The target was 5-formyltetrahydrofolate cyclo-ligase from Mycoplasma genitalium.

Target sequence: MVDKNSLRKLMLLKRAELNDLEKSHLDQKINQKLMAFLITRPTIKNLALYIPIKNEVAFLDNFLDFLKLNKITSCFPSIVDQFNMKFIDQNNNEINPNDIDCFFIPLLAFNKANHRIGFGKGYYDRYLSLTSKKQLKIGIAYDFQYAEFTNDPWDYQLDLIICNG

Starting nanobody, numbered sequentially along the chain: QVQLVETGGGLVQPGGSLRLSCTASGFFFFIFSMNWVRQAPGKGLEWLSGIDPRGEETYYVDSVKGRFTISRDNAKNTLYLQMNSLQPDDTAVYFCARSKYYGSRRPDGLDYWGQGTQVTVSS

Structure prediction before any mutation:
């Protein structure tokens, strides 16, 4: 039986073991795939990003410049209270959940059915319950974050995982 | 263009206080960890303090704990260092610097630097 807390600890350790050169190389590969993903989907105009912490995949300067050049508006999570978050744009305005075309979602582990294990606070699961299936939910991870685990029935299933493999 | 501009340095007497500011432009300030680093005359770079993107986690080298406080105002794109109980050994050029990756503290892991501001502590 796979213990989710043990997987969280393992994946945090694996990410922390990346040296700067390895992380730079992997992030460059992933950021190239993010740009390729967006170029083929010109209807994505409002994109939810995350704030990278604990060695999550970083958004590189060339990717952020790509968003500006292609007129893709970014928004970022902001904590509302101990249970809830919202997304805010660059002008600090709250974005209606239904106005976001695509979410780039951080995770600690993912499985072959596109379920994710996060930090266990449930912010994304609660927020995504406000969204429809036509809004894309894309997990961003390193390929070593793959694991075999059984999801809970209430866990949100992602549309795709973009990784370095 | 990424820019970091430090202000607030100057001459103070031992035991005095200064507040350094670092104004950021040209990037999404609030998604990056930020740092203060100093260089005393004739010495190497010394990392002093870091703060995560949301301002929730702060880190300090032992020599400044309890005397220095790092903070940030993401609405103003500004990083701060409150320096209290200053001593002559705190005399240095103080730089703000952006972490390349979350938790990067070594000089080679800081990808953008300000020009620095001089702090001189003498009687």
């Amino acid at each position: 039986m796979v213990d989710k807390n043990s997987l969280r600890k393992l994946m945090l350790l694996k990410r922390a073991e990346l040296n700067d050169l390895e992380k730079s190389h992997l992030d460059q590969k992933i950021n190239q795939k993010l740009m390729a993903f967006l170029i083929t989907r010109p209807t994505i105009k409002n994109l939810a990003l995350y704030i990278p912490i604990k060695n999550e995949v970083a958004f590189l300067d060339n990717f952020l410049d790509f968003l500006k050049l292609n007129k893709i508006t970014s928004c970022f999570p902001s904590i509302v209270d101990q249970f809830n978050m919202k997304f805010i744009d660059q002008n600090n305005n709250e974005i209606n959940p239904n106005d976001i075309d695509c979410f780039f979602i951080p995770l600690l582990a993912f499985n072959k059915a596109n379920h994710r294990i996060g930090f266990g606070k449930g912010y994304y699961d609660r927020y995504l319950s406000l969204t429809s299936k036509k809004q894309l939910k894309i997990g961003i991870a390193y390929d070593f974050q793959y694991a075999e685990f059984t999801n809970d029935p209430w866990d949100y299933q992602l549309d795709l995982i973009i990784c370095n493999g | 263009q990424v820019q970091l501009v430090e202000t607030g340095g100057g001459l103070v007497q031992p035991g005095g206080s200064l507040r350094l500011s670092c104004t950021a432009s040209g990037f999404f300030f609030f998604i990056f960890s930020m740092n203060w680093v100093r260089q005393a005359p004739g010495k190497g770079l010394e990392w002093l303090s870091g703060i995560d993107p949301r301002g929730e986690e702060t880190y300090y080298v032992d020599s400044v704990k309890g005397r220095f406080t790092i903070s940030r105002d993401n609405a103003k794109n500004t990083l701060y260092l409150q320096m209290n109980s200053l001593q002559p050994d705190d005399t240095a050029v103080y730089f703000c610097a952006r972490s390349k990756y979350y938790g990067s503290r070594r000089p080679d892991g800081l990808d953008y630097w300000g020009q620095g501001t001089q702090v001189t502590v003498s009687s």

All structures and outcomes here came from computer predictions, and none was measured.

The first mutant was K100N in CDR3, and with it in place, predicted binding was about the same as for the starting design. Lys100 had no consistent partner on the target, whereas Asn100 rested against target Ala58. Next door, binder Tyr101 traded target Ser24 for Asp20, and binder Tyr102 lost touch with target Ile53. The gains and losses may have cancelled out, and the starting design was kept.

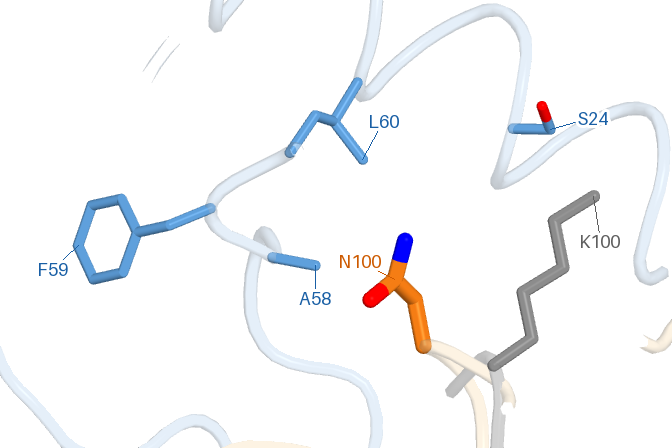
K100N near target Ser24, Ala58, Phe59 and Leu60, with the old side chain in gray, the new one in orange and target residues in blue. Each close-up shows one of several predicted models, with close polar atoms joined by dashes; some don't hold up in repeat predictions, and the text doesn't count them.

After P53Y in CDR2, the binder was predicted to hold the target more loosely than the starting design did. Pro53 had sat against Ile51 in a target loop, but the tyrosine mutant could not be placed reliably. A large aromatic ring may not fit where the compact proline did, so Pro53 stayed.

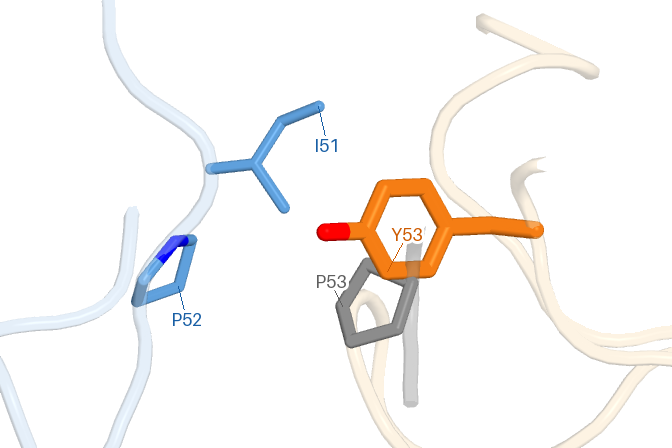
P53Y beside target Ile51 and Pro52.

Per the model, F28I in CDR1 probably boosted affinity by a large margin. Phe28 had touched target Leu64, Phe76 and Gln90, and Ile28 kept Phe76 and Gln90 while giving up Leu64. No new contact accounted for the gain, though a branched aliphatic side chain may fit beside the Phe76 ring more comfortably than another ring does. This mutant became the best design so far.

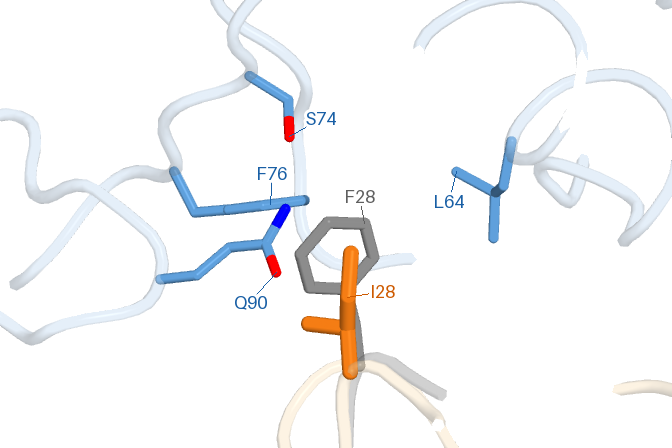
F28I among target Leu64, Ser74, Phe76 and Gln90.

With F30I added in CDR1, modelled binding was about the same as for the best design so far. Phe30 had reached target Ile51 and Phe76, while Ile30 reached only Phe76. Binder Ile31 picked up contacts with target Ile51, Pro52 and Leu64, and binder Pro53 lost target Ile53. The ring at position 30 seemed dispensable, perhaps because its neighbour compensated, but the change was not kept.

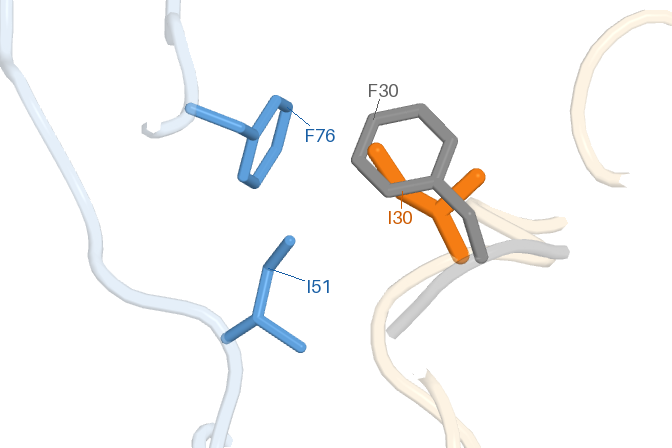
F30I next to target Ile51 and Phe76.

After Y112S in CDR3, the binder was expected to hold on about as tightly as before. Tyr112 had only grazed target Asp61, and serine made no lasting contact. Elsewhere, binder Ile31 and Phe32 gained target Leu64, while binder Tyr101 lost a hydrogen bond to target Ser24. Position 112 appeared to contribute little, and the tyrosine was left in place.

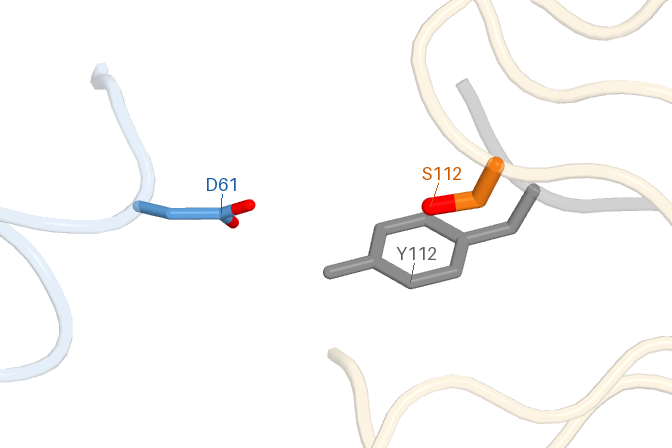
Y112S with target Asp61.

The model indicated that I28Y probably lowered affinity sharply. Ile28 had leaned on target Phe76 and Gln90, but Tyr28 lay against Leu64 and Lys68 instead. New contacts from binder Ile31 to target Ile51 and from binder Tyr101 to target Ala58 did not make up the difference. Together with the phenylalanine result, this suggested that aromatic rings suit this spot poorly, and Ile28 was retained.

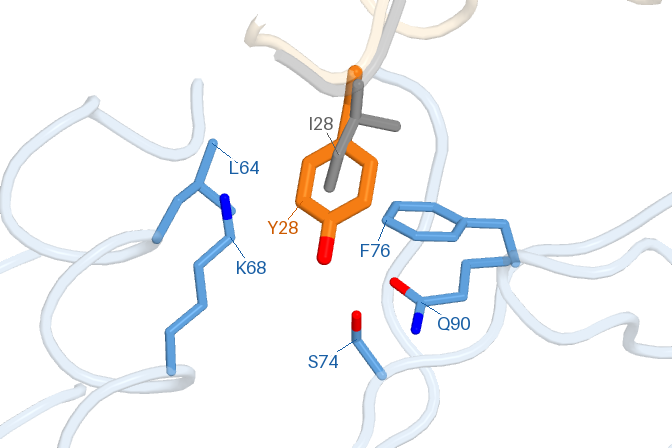
I28Y amid target Leu64, Lys68, Ser74, Phe76 and Gln90.

With S104T in CDR3, predicted binding was stronger than for the best design so far. Ser104 had just brushed Asp20 on a target helix, whereas Thr104 formed a hydrogen bond to it. Threonine keeps the hydroxyl and adds a methyl group, which may have helped orient it toward the carboxylate. Binder Tyr101 also met target Asp20 while losing its hydrogen bond to Ser24, and binder Ile31 and Phe32 gained target Leu64. The change was carried forward with F28I.

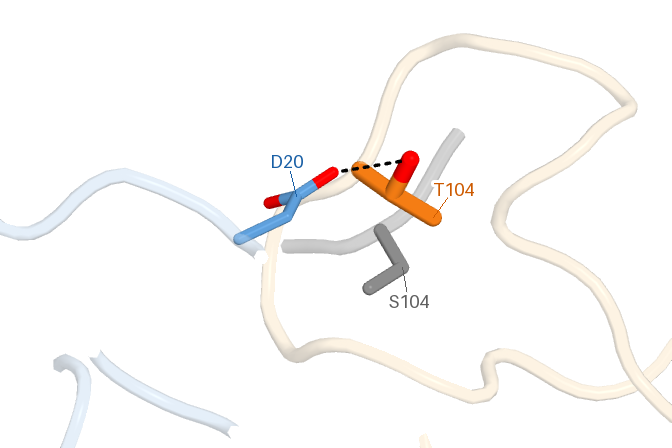
S104T alongside target Asp20.

After F30Y, the computed hold on the target was far looser than that of F28I+S104T. Phe30 had nestled against target Ile51 and Phe76, and with tyrosine the model found no dependable arrangement of the complex. The only addition was a hydroxyl, which may have been too bulky or too polar for those nonpolar neighbours. The mutant was dropped.

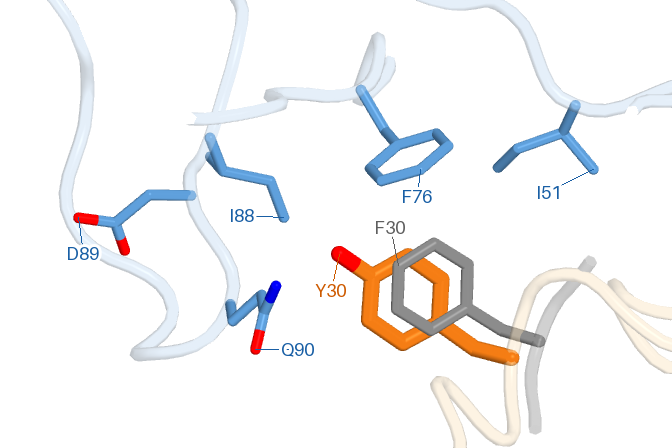
F30Y with target Ile51, Phe76, Ile88, Asp89 and Gln90.

According to the model, R54V in CDR2 probably reduced affinity. Arg54 had lain against target Ile51 and Ile53, and Val54 touched the same residues, so the contacts did not explain the loss. Arginine's long, flexible chain may cover that loop better while leaving its charged tip in water. Arg54 stayed.

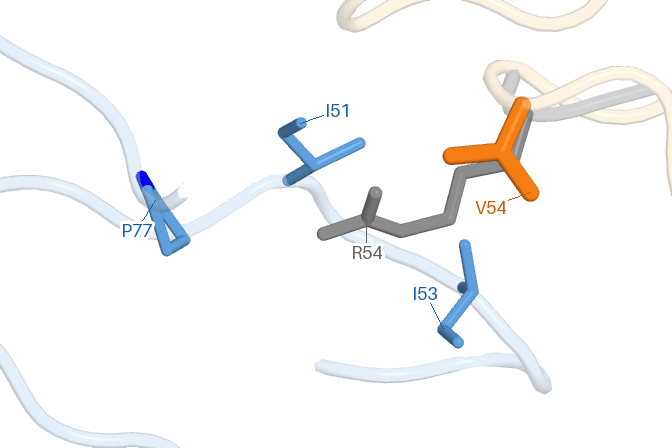
R54V near target Ile51, Ile53 and Pro77.

With F30W in place, binding was predicted to be far weaker than for the best design so far. Where Phe30 had met target Ile51 and Phe76, the tryptophan mutant gave no trustworthy binding geometry. Both side chains larger than phenylalanine had now fared badly, which pointed to limited room. This change was also set aside.

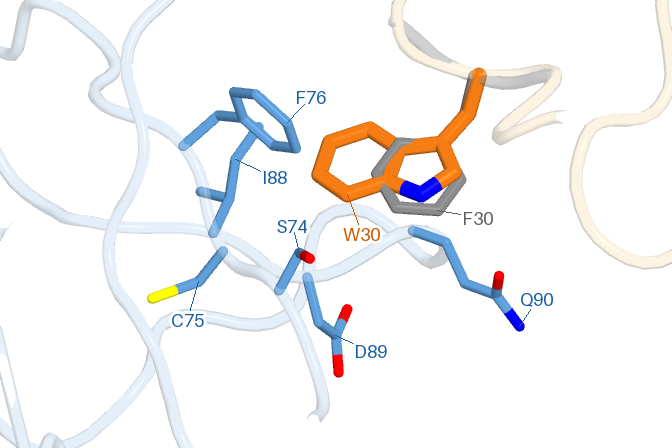
F30W, with the old binder laid onto the new pose, near target Ser74, Phe76, Ile88 and Gln90.

After I28V, the modelled binder held on far more loosely. Val28 still touched target Phe76 and Gln90, as Ile28 had, but contacts shifted elsewhere. Binder Ile31 lost target Leu64, binder Arg54 lost target Ile51, and binder Tyr102 lost its hydrogen bond to the backbone of target Lys54. New hydrogen bonds to target Pro77 and Asp20 did not compensate. Being a carbon smaller, valine may have underfilled the site and let the binder settle differently, so Ile28 remained.

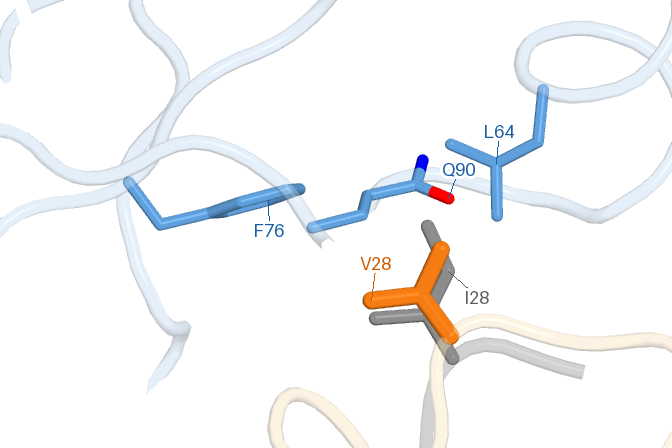
I28V beside target Leu64, Phe76 and Gln90.

Per the model, F30M probably raised affinity. Met30 kept the contact that Phe30 had made with target Phe76 and released target Ile51, which binder Ile31 took up. Isoleucine at position 30 had produced a similar handover without a benefit, so that alone was unlikely to be the reason. Methionine's flexible, unbranched chain may simply conform better to the Phe76 ring. F28I+F30M+S104T became the best design so far.

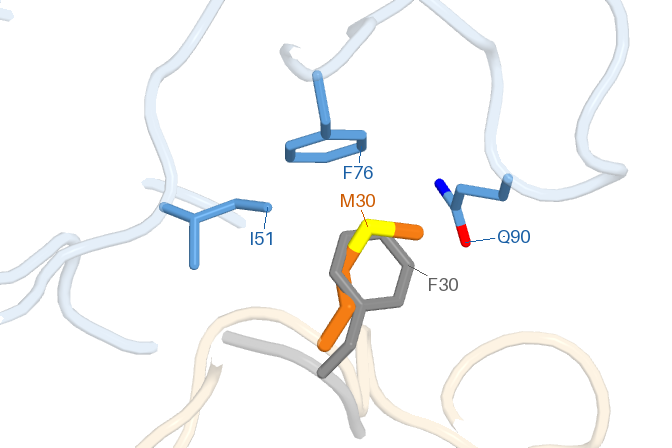
F30M with target Ile51, Phe76 and Gln90.

With Y101R in CDR3, computed binding was far weaker than for that design. Tyr101 had rested on target Asp20. Arg101 formed a salt bridge with it, touched target Lys23, and hydrogen bonded to target Asn55 and the Leu18 backbone. However, binder Ile31 lost target Pro52, binder Arg54 lost target Ile53, and binder Tyr102 lost its bond to the target Lys54 backbone. The new polar contacts, which must compete with water, may have been worth less than the fit along that loop. Tyr101 was kept.

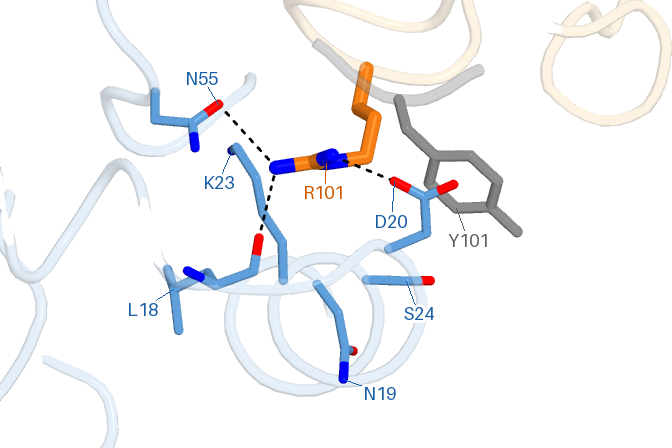
Y101R among target Leu18, Asp20, Lys23, Ser24 and Asn55.

After R106T in CDR3, the binder was predicted to hold on about as tightly as the best design so far. Arg106 had formed a salt bridge with target Asp20, and Thr106 had no regular partner. Salt bridges at a protein surface often yield little net energy because both charges are well hydrated when apart, and that may have applied here. The change was not adopted.

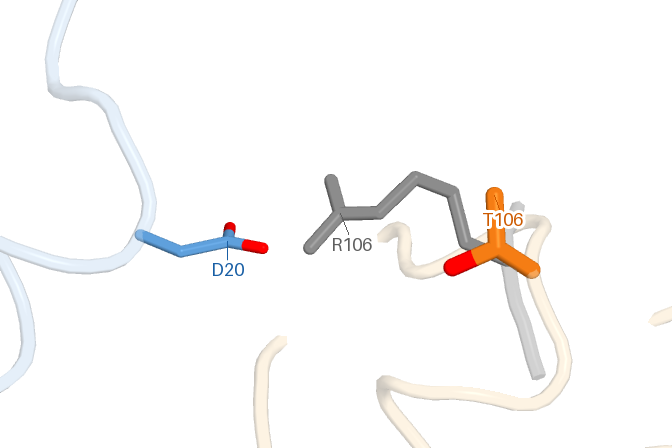
R106T near target Asp20.

The model suggested that Y102W in CDR3 probably lowered affinity. Both rings lay along target Ile53, Lys54 and Asn55, but only tyrosine hydrogen bonded to the Lys54 backbone. Binder Tyr101 also shifted from target Asp20 to Lys23 and Ser24, and binder Pro53 replaced Arg54 against target Ile53. Losing the backbone bond was a plausible cost that the larger ring did not repay, and Tyr102 stayed.

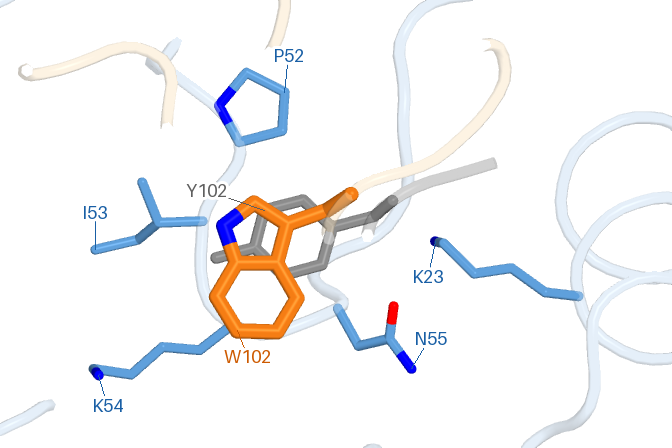
Y102W beside target Lys23, Pro52, Ile53, Lys54 and Asn55.

With I31L in CDR1, expected binding was about level with the best design so far. Leu31 kept target Ile51, Leu64 and Phe76 but missed Pro52, which Ile31 had also reached. Binder Met30 gained target Ile51 as binder Pro53 lost it, and binder Ile28 lost target Gln90. This hydrophobic patch seemed to accept either isomer, and Ile31 was retained.

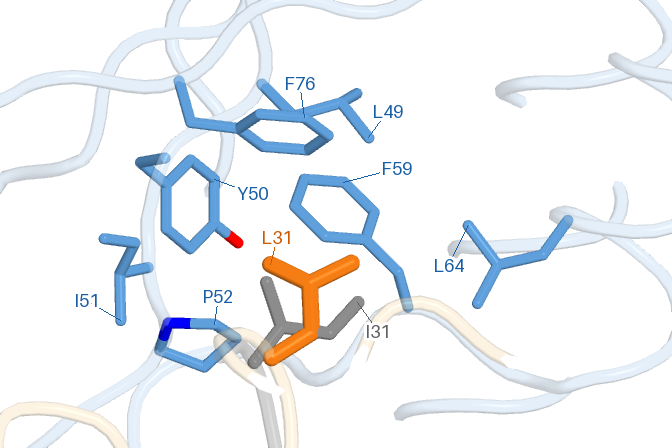
I31L amid target Ile51, Pro52, Phe59, Leu64 and Phe76.

After I28N, the predicted grip on the target was far looser. Ile28 had sat against target Phe76 and Gln90, whereas the placement of the asparagine mutant was too uncertain to read contacts from. Asparagine's polar amide is a poor substitute for a hydrocarbon next to a phenyl ring, which was the likely problem. The change was rejected.

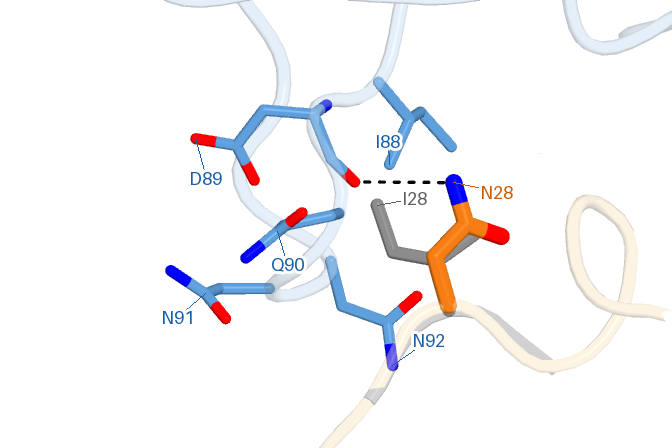
I28N, with the old binder laid onto the new pose, near target Ile88, Asp89, Gln90, Asn91 and Asn92.

By the model's estimate, R54Y probably cut affinity greatly. Tyr54 touched target Ile51 and Ile53 just as Arg54 had. However, binder Ile31 lost target Ile51 and Pro52, and binder Tyr102 lost its bond to the target Lys54 backbone. Gains between binder Pro53 and target Ile53, and between binder Tyr101 and target Ser24, did not offset this. The rigid ring may have disturbed how the other CDRs met the target loop, and Arg54 was kept.

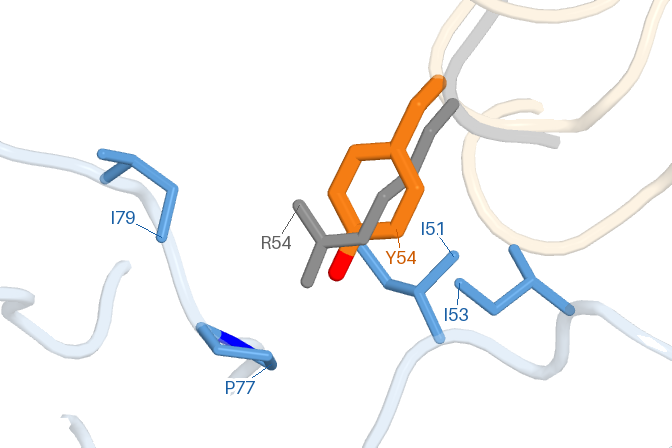
R54Y with target Ile51, Ile53, Pro77 and Ile79.

The best design overall was F28I+F30M+S104T, which had a confidently modelled interface and was predicted to bind far more strongly than the starting nanobody.

Final sequence: QVQLVETGGGLVQPGGSLRLSCTASGFIFMIFSMNWVRQAPGKGLEWLSGIDPRGEETYYVDSVKGRFTISRDNAKNTLYLQMNSLQPDDTAVYFCARSKYYGTRRPDGLDYWGQGTQVTVSS

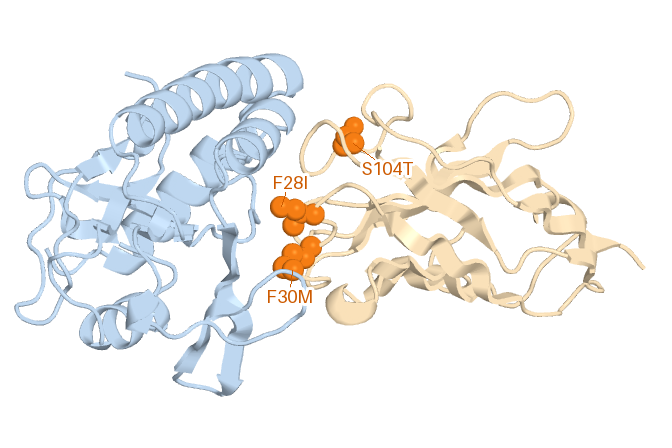
The whole final complex, with the target in pale blue, the binder in pale orange and the side chains that differ from the start as orange spheres.

Taken together, the predictions favored medium-sized, nonaromatic hydrophobic side chains where CDR1 met target Phe76 and the nearby Ile51 and Leu64. Binder position 28 was especially selective, with isoleucine far ahead of the aromatics, the smaller valine and the polar asparagine. Position 30 did best with methionine, tolerated phenylalanine or isoleucine, and fared very poorly with tyrosine or tryptophan. Position 31 accepted isoleucine or leucine.

Along the target loop from Ile51 to Asn55, the model preferred the binder's compact Pro53, its long, flexible Arg54, and Tyr102 with its hydrogen bond to the target Lys54 backbone. That bond disappeared in several of the mutants predicted to bind more weakly. Near target Asp20, tyrosine was favored over arginine at binder position 101 and threonine over serine at 104, although the Thr104 hydrogen bond was not among the final design's contacts. Binder Arg98 paired with target Asp61 in both the starting and final designs, but its importance was never tested, and the changes tried at binder positions 100, 106 and 112 made little difference.

The predictions argued against extra aromatic bulk at binder positions 28, 30, 53, 54 and 102, against a smaller or polar residue at 28, and against adding polar contacts at the expense of the fit along the target loop.